# Designing a minibinder against a cupin domain

A surface that mixes acidic side chains with exposed hydrophobic ones poses a chemical problem: a binder must cover the nonpolar patches without stranding nearby charges away from water. The target here, a cupin domain-containing protein from an uncultured Microbacterium species, offers such a surface to a helical minibinder of 91 residues.

Target sequence: MRDDAPIAVTQARDRSLDLVPVVDEQIVRGQPRTGFTPVTTALGVEIGVWEMTSGAMTDVETDEVFVVVEGEGTVSVLVDGRPTESFPLAPGVVCRLTAGTTALWEIPHRLRKVYVTAAPPSP

Starting binder sequence: DEEKERLREKKKILEEMLKKLMEIAEENGDDELYEMAKKQLDFLKKSPVNPRSQYTIKREVEYMVEEAKEKGEDGEILDDIEELLDYYDRI

Here is the predicted structure of the unmutated complex.
């Protein structure tokens, strides 16, 4: 995608991603892999595509909004290692993640999302 | 598992560069740089680091390096950070 074009388009559902394994410390179940790519920066944010394959993992989140574009799963808030709130994920779900939240991601097949987060700074 | 070890190695390199940025900030009385580097280091230590987080933190390190250069806070420590960035990019 060219950032200098007057209109730029990406199909998030099929954008190729390099998937890498989740490190052992984050794995809850299975052998999940994740991948991402930034797509564009605009309006002070970075917009990108992210995917997780089947399995379960924990992560510590940054400030983010995402829209699920493909797949299903659950994201849960962990407090002292225990799920407290759980939210189903499916195409069309819009979710806001708060920085510092420990989350549990449980994905039966795969989940792909478009994410929006603070743009990396430019020198 | 070679891919997992690479992610762990990248995390260690990021931690080292952030600590060095804090050293530069202390030597120069640069409270703004110190706070930026410490914020990223604190997050990195709490977070099981993944490729997307590492990409973001790496971009933050690059920004802080350029800021230090613009302020004339360069030197031996900053040169070490640039060598670590080159190594990071090769693995």
């Amino acid at each position: 995608m060219r950032d200098d074009a007057p209109i730029a388009v990406t199909q998030a559902r099929d954008r190729s991603l390099d998937l890498v394994p989740v490190v052992d410390e984050q794995i809850v179940r299975g052998q999940p892999r994740t991948g991402f790519t930034p797509v564009t920066t605009a309006l002070g944010v970075e917009i990108g595509v992210w995917e997780m394959t089947s399995g379960a993992m924990t992560d510590v989140e940054t400030d983010e909004v995402f829209v699920v574009v493909e797949g299903e799963g659950t994201v849960s808030v962990l407090v002292d290692g225990r799920p407290t709130e759980s939210f189903p994920l499916a195409p069309g779900v819009v979710c806001r993640l708060t920085a510092g939240t420990t989350a549990l991601w449980e994905i039966p097949h795969r989940l792909r999302k478009v994410y929006v987060t603070a743009a990396p700074p430019s020198p | 598992d070679e891919e997992k070890e690479r992610l762990r190695e990248k995390k260690k390199i990021l931690e080292e560069m952030l600590k060095k940025l804090m050293e530069i900030a202390e030597e120069n009385g640069d409270d703004e740089l110190y706070e930026m580097a410490k914020k990223q280091l604190d997050f990195l230590k709490k977070s099981p680091v993944n490729p997307r987080s590492q990409y973001t933190i790496k971009r933050e390190v690059e920004y802080m390096v350029e800021e230090a250069k613009e302020k004339g806070e360069d030197g031996e420590i900053l040169d070490d950070i640039e060598e670590l960035l080159d190594y990071y990019d090769r693995i």

All structures and changes in binding described here are computational predictions, unconfirmed by measurement. Each variant is made from, and compared with, the best design so far, and every mutation is in the binder.

In the starting model, the binder's helix 1 lies against the target from Pro21 to Glu25. Helix 2 and the following loop meet the target near Asp59 to Thr62, while helix 3 runs from the target's Phe36 to its proline-rich tail.

## Helix 3 and its neighbors

After F43L/R52N, the binder is predicted to show a large loss in affinity relative to the starting design. Originally, Phe43 in helix 2 rests against the target's Thr62, while Arg52 in helix 3 lies against the target's Phe36 and Tyr115 and forms a salt bridge with Glu64, despite the like charge of nearby Lys113. Asparagine lacks both the reach and the charge of arginine, which may explain the loss. However, the variant cannot be placed reliably on the target, and the two mutations cannot be judged separately.

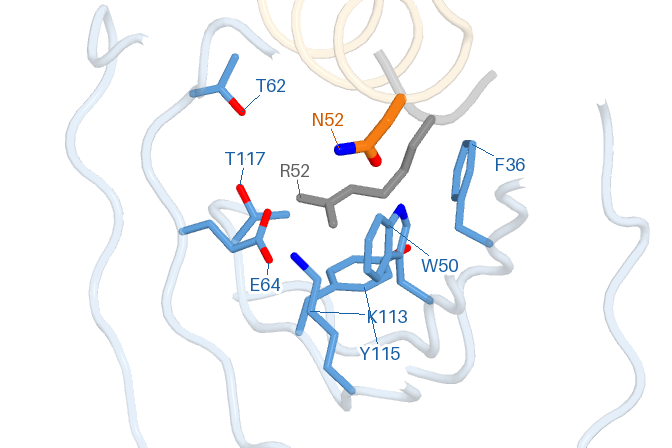
The R52N site near the target's Phe36, Glu64, Lys113 and Tyr115, with the old side chain in gray, the new one in orange and target residues in blue. Each close-up shows one of several predicted models, with close polar atoms joined by dashes; only those that persist from model to model count as bonds in the text.

With E60Q/Y63L, the starting design is expected to remain the better binder. Both positions in helix 3 face the target's tail. Gln60 gives up the contact that Glu60 makes with Pro121, and Leu63 reaches only Pro121, whereas Tyr63 also covers Ser122 and Pro123. Aromatic rings stack well against proline, so reduced coverage of the tail is a plausible cause, and a new contact between the binder's Phe43 and the target's Val60 does not make up the difference.

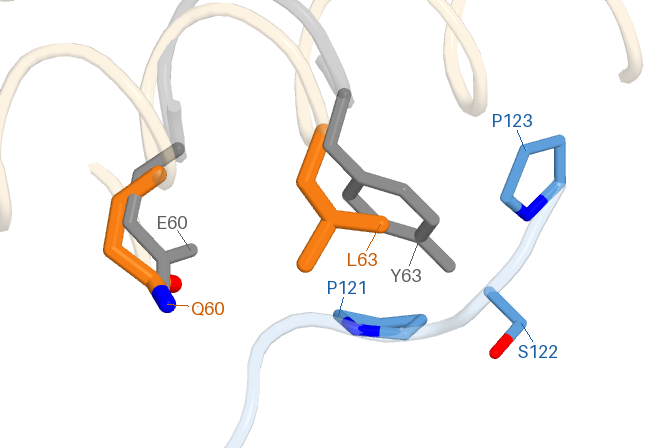
E60Q and Y63L beside the target's Pro121, Ser122 and Pro123.

## Helix 1 and the central contacts

Predicted binding by the K4V/R8F variant resembles that of the starting design. Val4 keeps the contact with the target's Pro21 but loses those of Lys4 with Val23 and Asp24. Phe8 abandons the salt bridge from Arg8 to the target's Glu25 and settles against Val23. Helix 1 thus appears able to trade exposed salt bridges, which compete with water, for nonpolar contact.

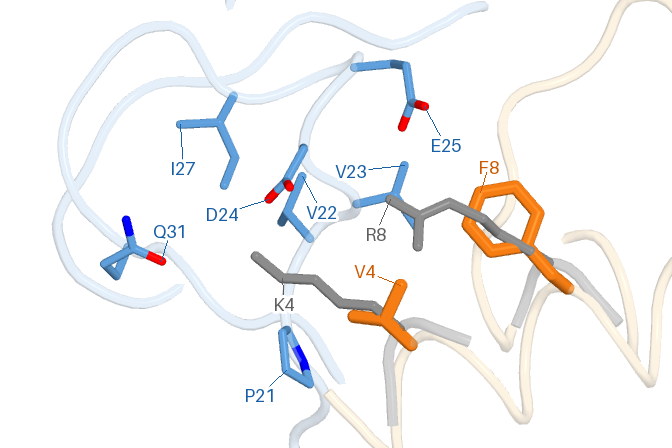
K4V and R8F alongside the target's Pro21 to Glu25.

Consider D1S/S47A, which tends to leave computed binding alone. Binder residue 1 only grazes the target's Pro21, and loop residue 47 only grazes its Val60, both before and after mutation. Such peripheral side chains probably contribute little either way.

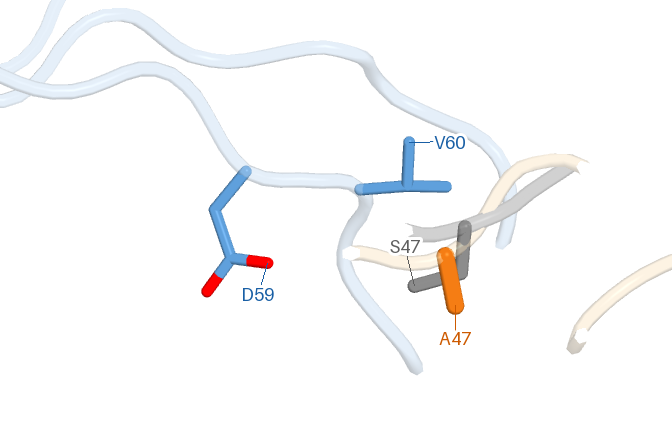
S47A near the target's Asp59 and Val60.

All told, the D1R/F43M/E60G variant is predicted to bind much more weakly. Arg1 has no persistent contact with the target, Met43 still meets its Thr62, and Gly60 only brushes its Pro121. Glycine removes a side chain and tends to destabilize helices, while methionine is more flexible than the ring it replaces. Either could matter, but the modest contact changes do not fully explain so large a loss.

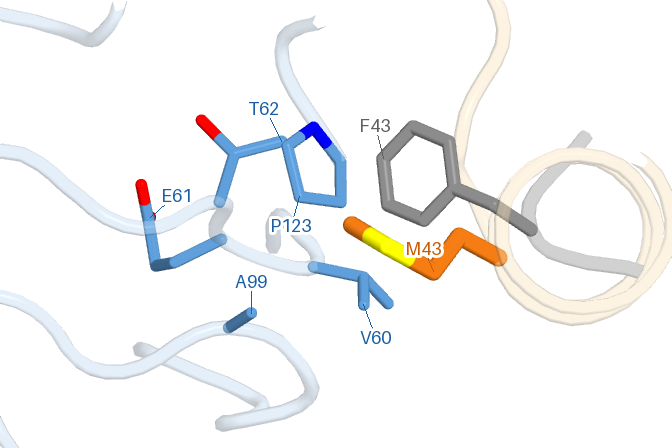
F43M near the target's Val60, Glu61 and Thr62.

After K4L/R52E/E60D, the binder shows a large predicted drop in affinity, and no dependable model of the complex emerges. Leu4 cannot form a salt bridge with the target's Asp24, and Asp60 is shorter than the glutamate that reaches its Pro121. Glu52 would put negative charge where arginine pairs with the target's Glu64. That reversal is the likeliest culprit, although it is not tested alone.

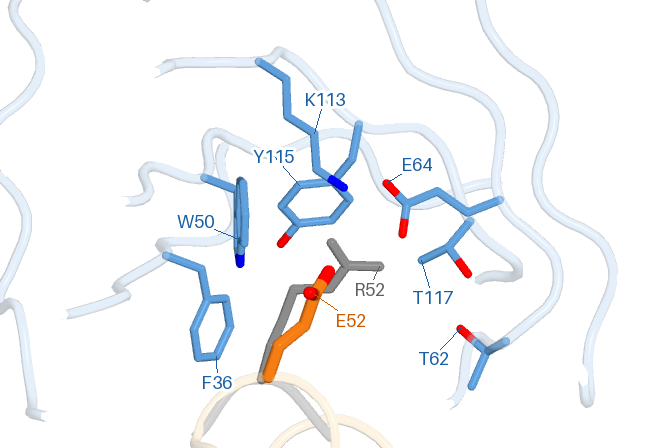
R52E among the target's Phe36, Glu64, Lys113 and Tyr115.

With V49A/T56R, the starting design is predicted to be outperformed. Thr56 in helix 3 has no lasting contact, but Arg56 forms a salt bridge with the target's Glu46 and a hydrogen bond to the backbone of Ala118. The binder's Tyr55 also gains a hydrogen bond to Glu46, while its Pro48 loses contact with the target's Val60. Loop residue 49 stays marginal, so the gain probably comes from arginine reaching previously unused polar partners. Both mutations are carried forward.

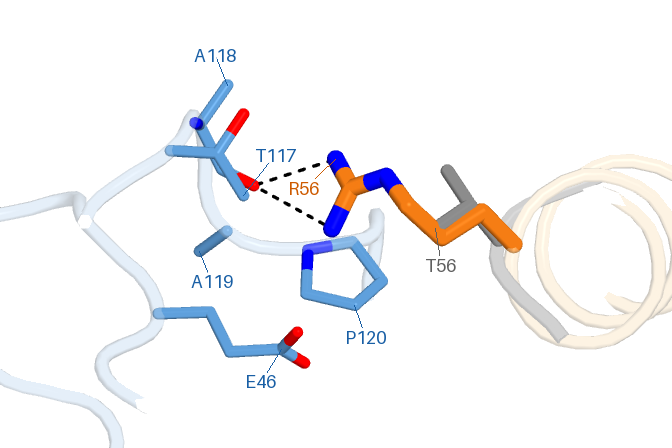
T56R beside the target's Glu46 and Ala118.

Computed binding by the K4W/P48S/P51L variant trails far behind that of the best design so far. Trp4 lies against the target's Pro21, Val23 and Asp24 but cannot form a salt bridge. Ser48 still meets the target's Gln26, and Leu51 its Val20 and Phe36. Elsewhere, the binder's Asn50 gains a hydrogen bond to the target's Asp59, while Leu7 and Arg8 lose their respective contacts with the target's Val23 and Asp24. The bulky tryptophan may displace helix 1, or replacing Pro51 may loosen the start of helix 3; the contacts do not settle which.

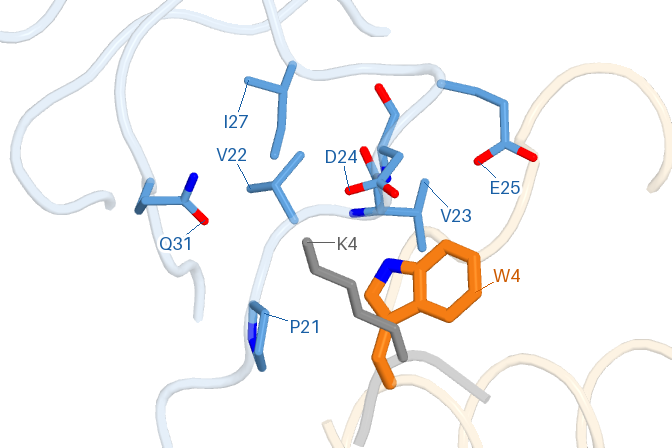
K4W beside the target's Pro21, Val23 and Asp24.

Consider F43A/E60D/E62N, which tends to worsen predicted binding. Ala43 no longer reaches the target's Thr62, Asp60 scarcely reaches its Pro121, and binder residue 62 remains out of contact. The binder's Pro48, Arg52 and Tyr55 find new contacts, but Arg56 loses its salt bridge to the target's Glu46, and helix 1 loses contacts with Val23 and Asp24. Shortening side chains seems to let the whole binder shift.

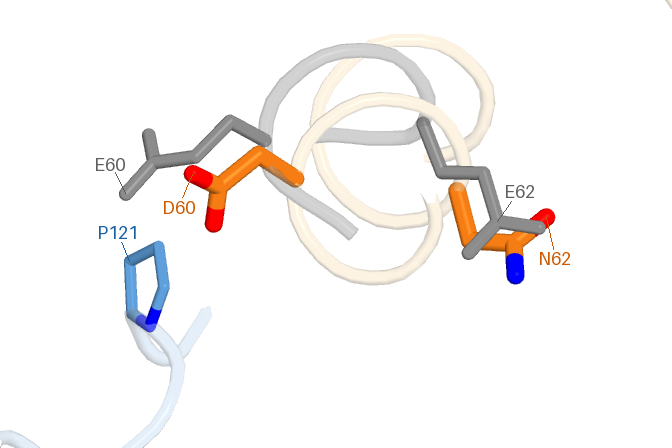
E60D and E62N, shown with the target's Pro121.

## The acidic edge and the proline-rich tail

All told, the R8Y/R59L variant is predicted to bind more strongly. Tyr8 exchanges the salt bridges of Arg8 with the target's Asp24 and Glu25 for nonpolar contact with Val23 and a hydrogen bond to Glu25. In helix 3, Leu59 meets the target's Pro120 as Arg59 does, and Arg56 now touches that proline too. Tyrosine plausibly suits a site where a hydrophobic residue adjoins an acid, and leucine suits an uncharged proline ring. Both mutations are kept, with their individual shares unknown.

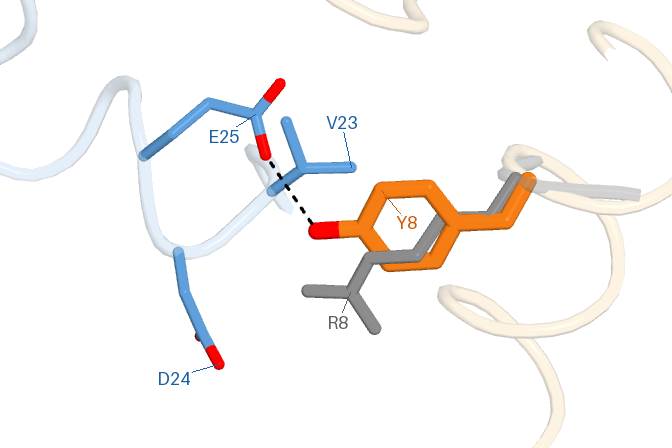
R8Y beside the target's Val23, Asp24 and Glu25.

After Y8F/K46E/L59Y, the binder is expected to lose affinity relative to the best design so far. Phe8 stays against the target's Val23 but lacks the hydroxyl that bonds to Glu25, and the binder's Leu7 loses its contact with Val23. Glu46 in helix 2 gives up the slight contact of Lys46 with the target's Val60, while Tyr59 still meets its Pro120. The missing hydrogen bond may contribute, as may added negative charge near an acidic surface.

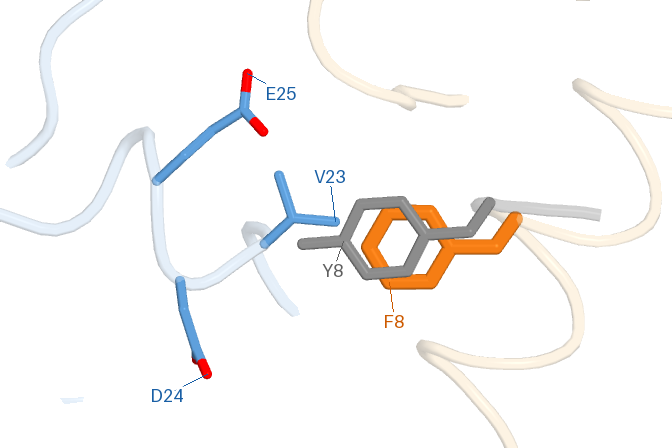
Y8F near the target's Val23, Asp24 and Glu25.

With Y55A/R56N, the best design so far is predicted to remain the stronger binder. Ala55 retains contact with the target's Phe36 but loses Pro38 and the hydrogen bond to Glu46. Asn56 keeps none of the arginine's contacts with the target's Glu46, Ala118 and Pro120, and the binder's Tyr8 also loses its bond to the target's Glu25. The result supports a role for the Tyr55 and Arg56 pair without separating them.

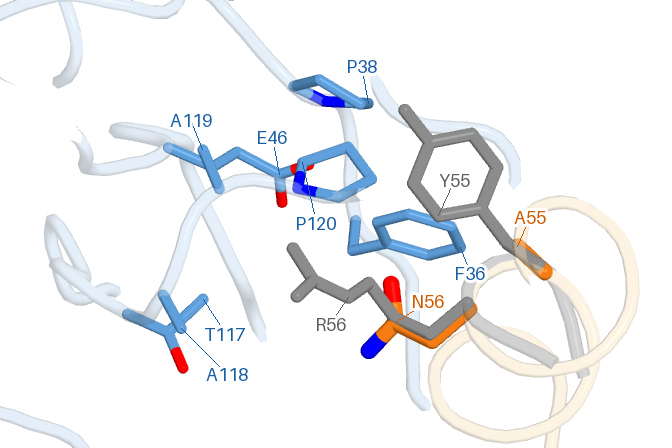
Y55A and R56N near the target's Phe36, Pro38, Glu46 and Ala118.

## The connecting loop and the ends of the interface

Modelled binding by the P48R/E70W variant resembles that of the best design so far. Arg48 keeps the loop's contact with the target's Gln26 and adds Glu25, though without a salt bridge. Position 70 in helix 3 stays clear of the target. Small gains around the target's Val20, Val23 and Glu25 may be offset by the binder's Pro51 leaving the target's Phe36. Proline is evidently not indispensable at position 48.

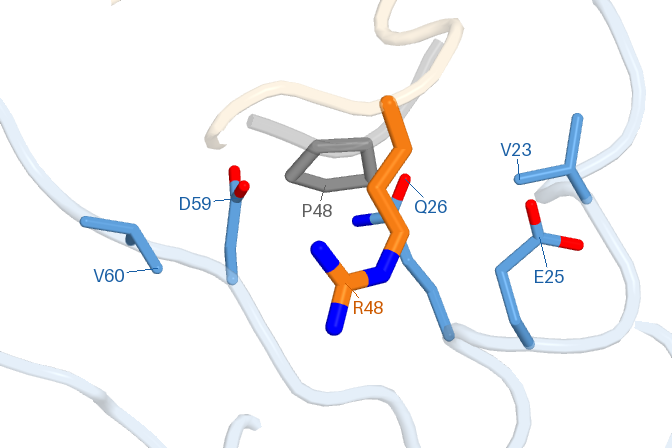
P48R near the target's Glu25 and Gln26.

Consider N50T/E60Y/G75P, which tends to improve predicted binding. Thr50, like Asn50, only skims the target's Gln26 and Asp59, and Pro75 in helix 4 is away from the interface. Tyr60 replaces a charged side chain with a ring against the target's Pro121, an attractive explanation given that glutamine, glycine and aspartate here all appear in variants with weaker computed binding. Still, no variant isolates it, and other contacts shift: the binder's Pro48 gains the target's Asp59, while Lys4 loses Val23, Tyr55 its bond to Glu46, and Arg56 its contact with Pro120. All three mutations are carried forward.

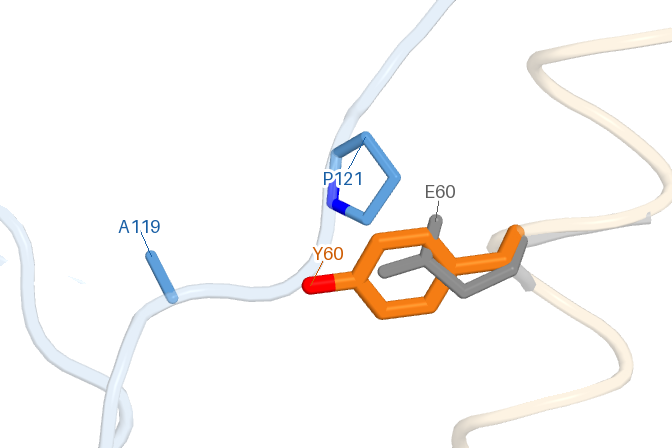
E60Y beside the target's Ala119 and Pro121.

All told, the E3R/F43L/R52G variant is predicted to bind more weakly. Glu3 in helix 1 pairs with the target's Arg33; Arg3 instead pairs with Asp18 and touches Val20 and Pro21, but brings like charge close to Arg33. Leu43 loses the target's Thr62. Gly52 only grazes the target's Phe36, leaving Tyr115 and Glu64 without their partner. The complex can still be modelled, so arginine at position 52 seems valuable but not strictly required for docking.

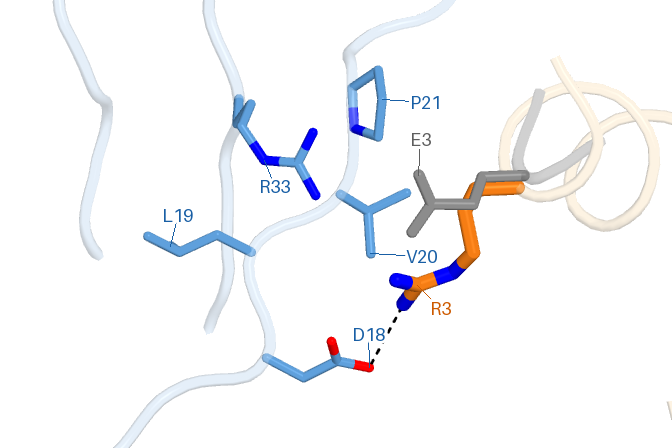
E3R near the target's Asp18, Val20, Pro21 and Arg33.

After E35D/E66S, the binder shows parity in predicted affinity with the best design so far. Position 35 in helix 2 has no regular contact with the target, and Ser66 in helix 3 meets the target's Pro123 just as Glu66 does. Neither charge nor length appears important for that contact.

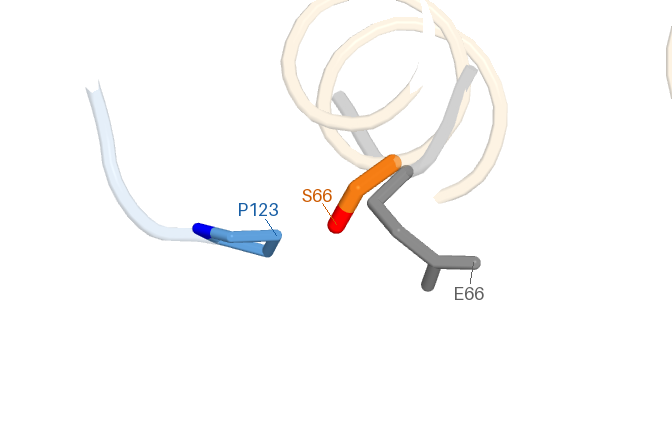
E66S beside the target's Pro123.

## What the target asks of a binder

The best design overall carries R8Y/V49A/N50T/T56R/R59L/E60Y/G75P. Its interface is modelled with confidence, and it is predicted to bind far better than the starting design.

Final binder sequence: DEEKERLYEKKKILEEMLKKLMEIAEENGDDELYEMAKKQLDFLKKSPATPRSQYRIKLYVEYMVEEAKEKGEDPEILDDIEELLDYYDRI

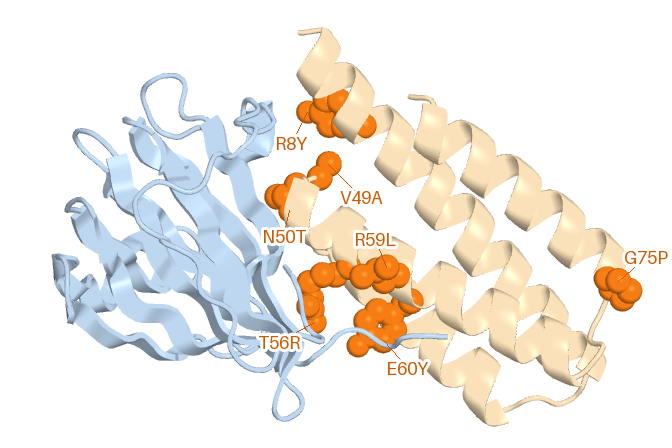
The final complex, with the target in pale blue, the binder in pale orange and side chains that differ from the start as orange spheres.

The predictions favor an interface carried by helix 3, although every mutation was tested in combination. Long, positive side chains suit binder positions 52 and 56, where arginines pair with the target's Glu64 and Glu46. Pro51 and Tyr55 cover the target's Phe36 and its surroundings. The target's proline-rich tail appears to prefer nonpolar or aromatic partners: Leu59 for Pro120, Tyr60 for Pro121, and Tyr63 extending to Pro123.

Elsewhere, the models favor tyrosine at binder position 8, spanning the target's Val23 and Glu25, and keeping Phe43 against its Thr62 and Glu3 opposite its Arg33. Binder positions 1, 35, 47, 48, 66 and 70 each tolerate at least one substitution. The predictions argue against shortening or reversing the charge of the interface arginines, replacing the aromatic rings at 43, 55 and 63 with smaller side chains, and putting glycine or aspartate at position 60.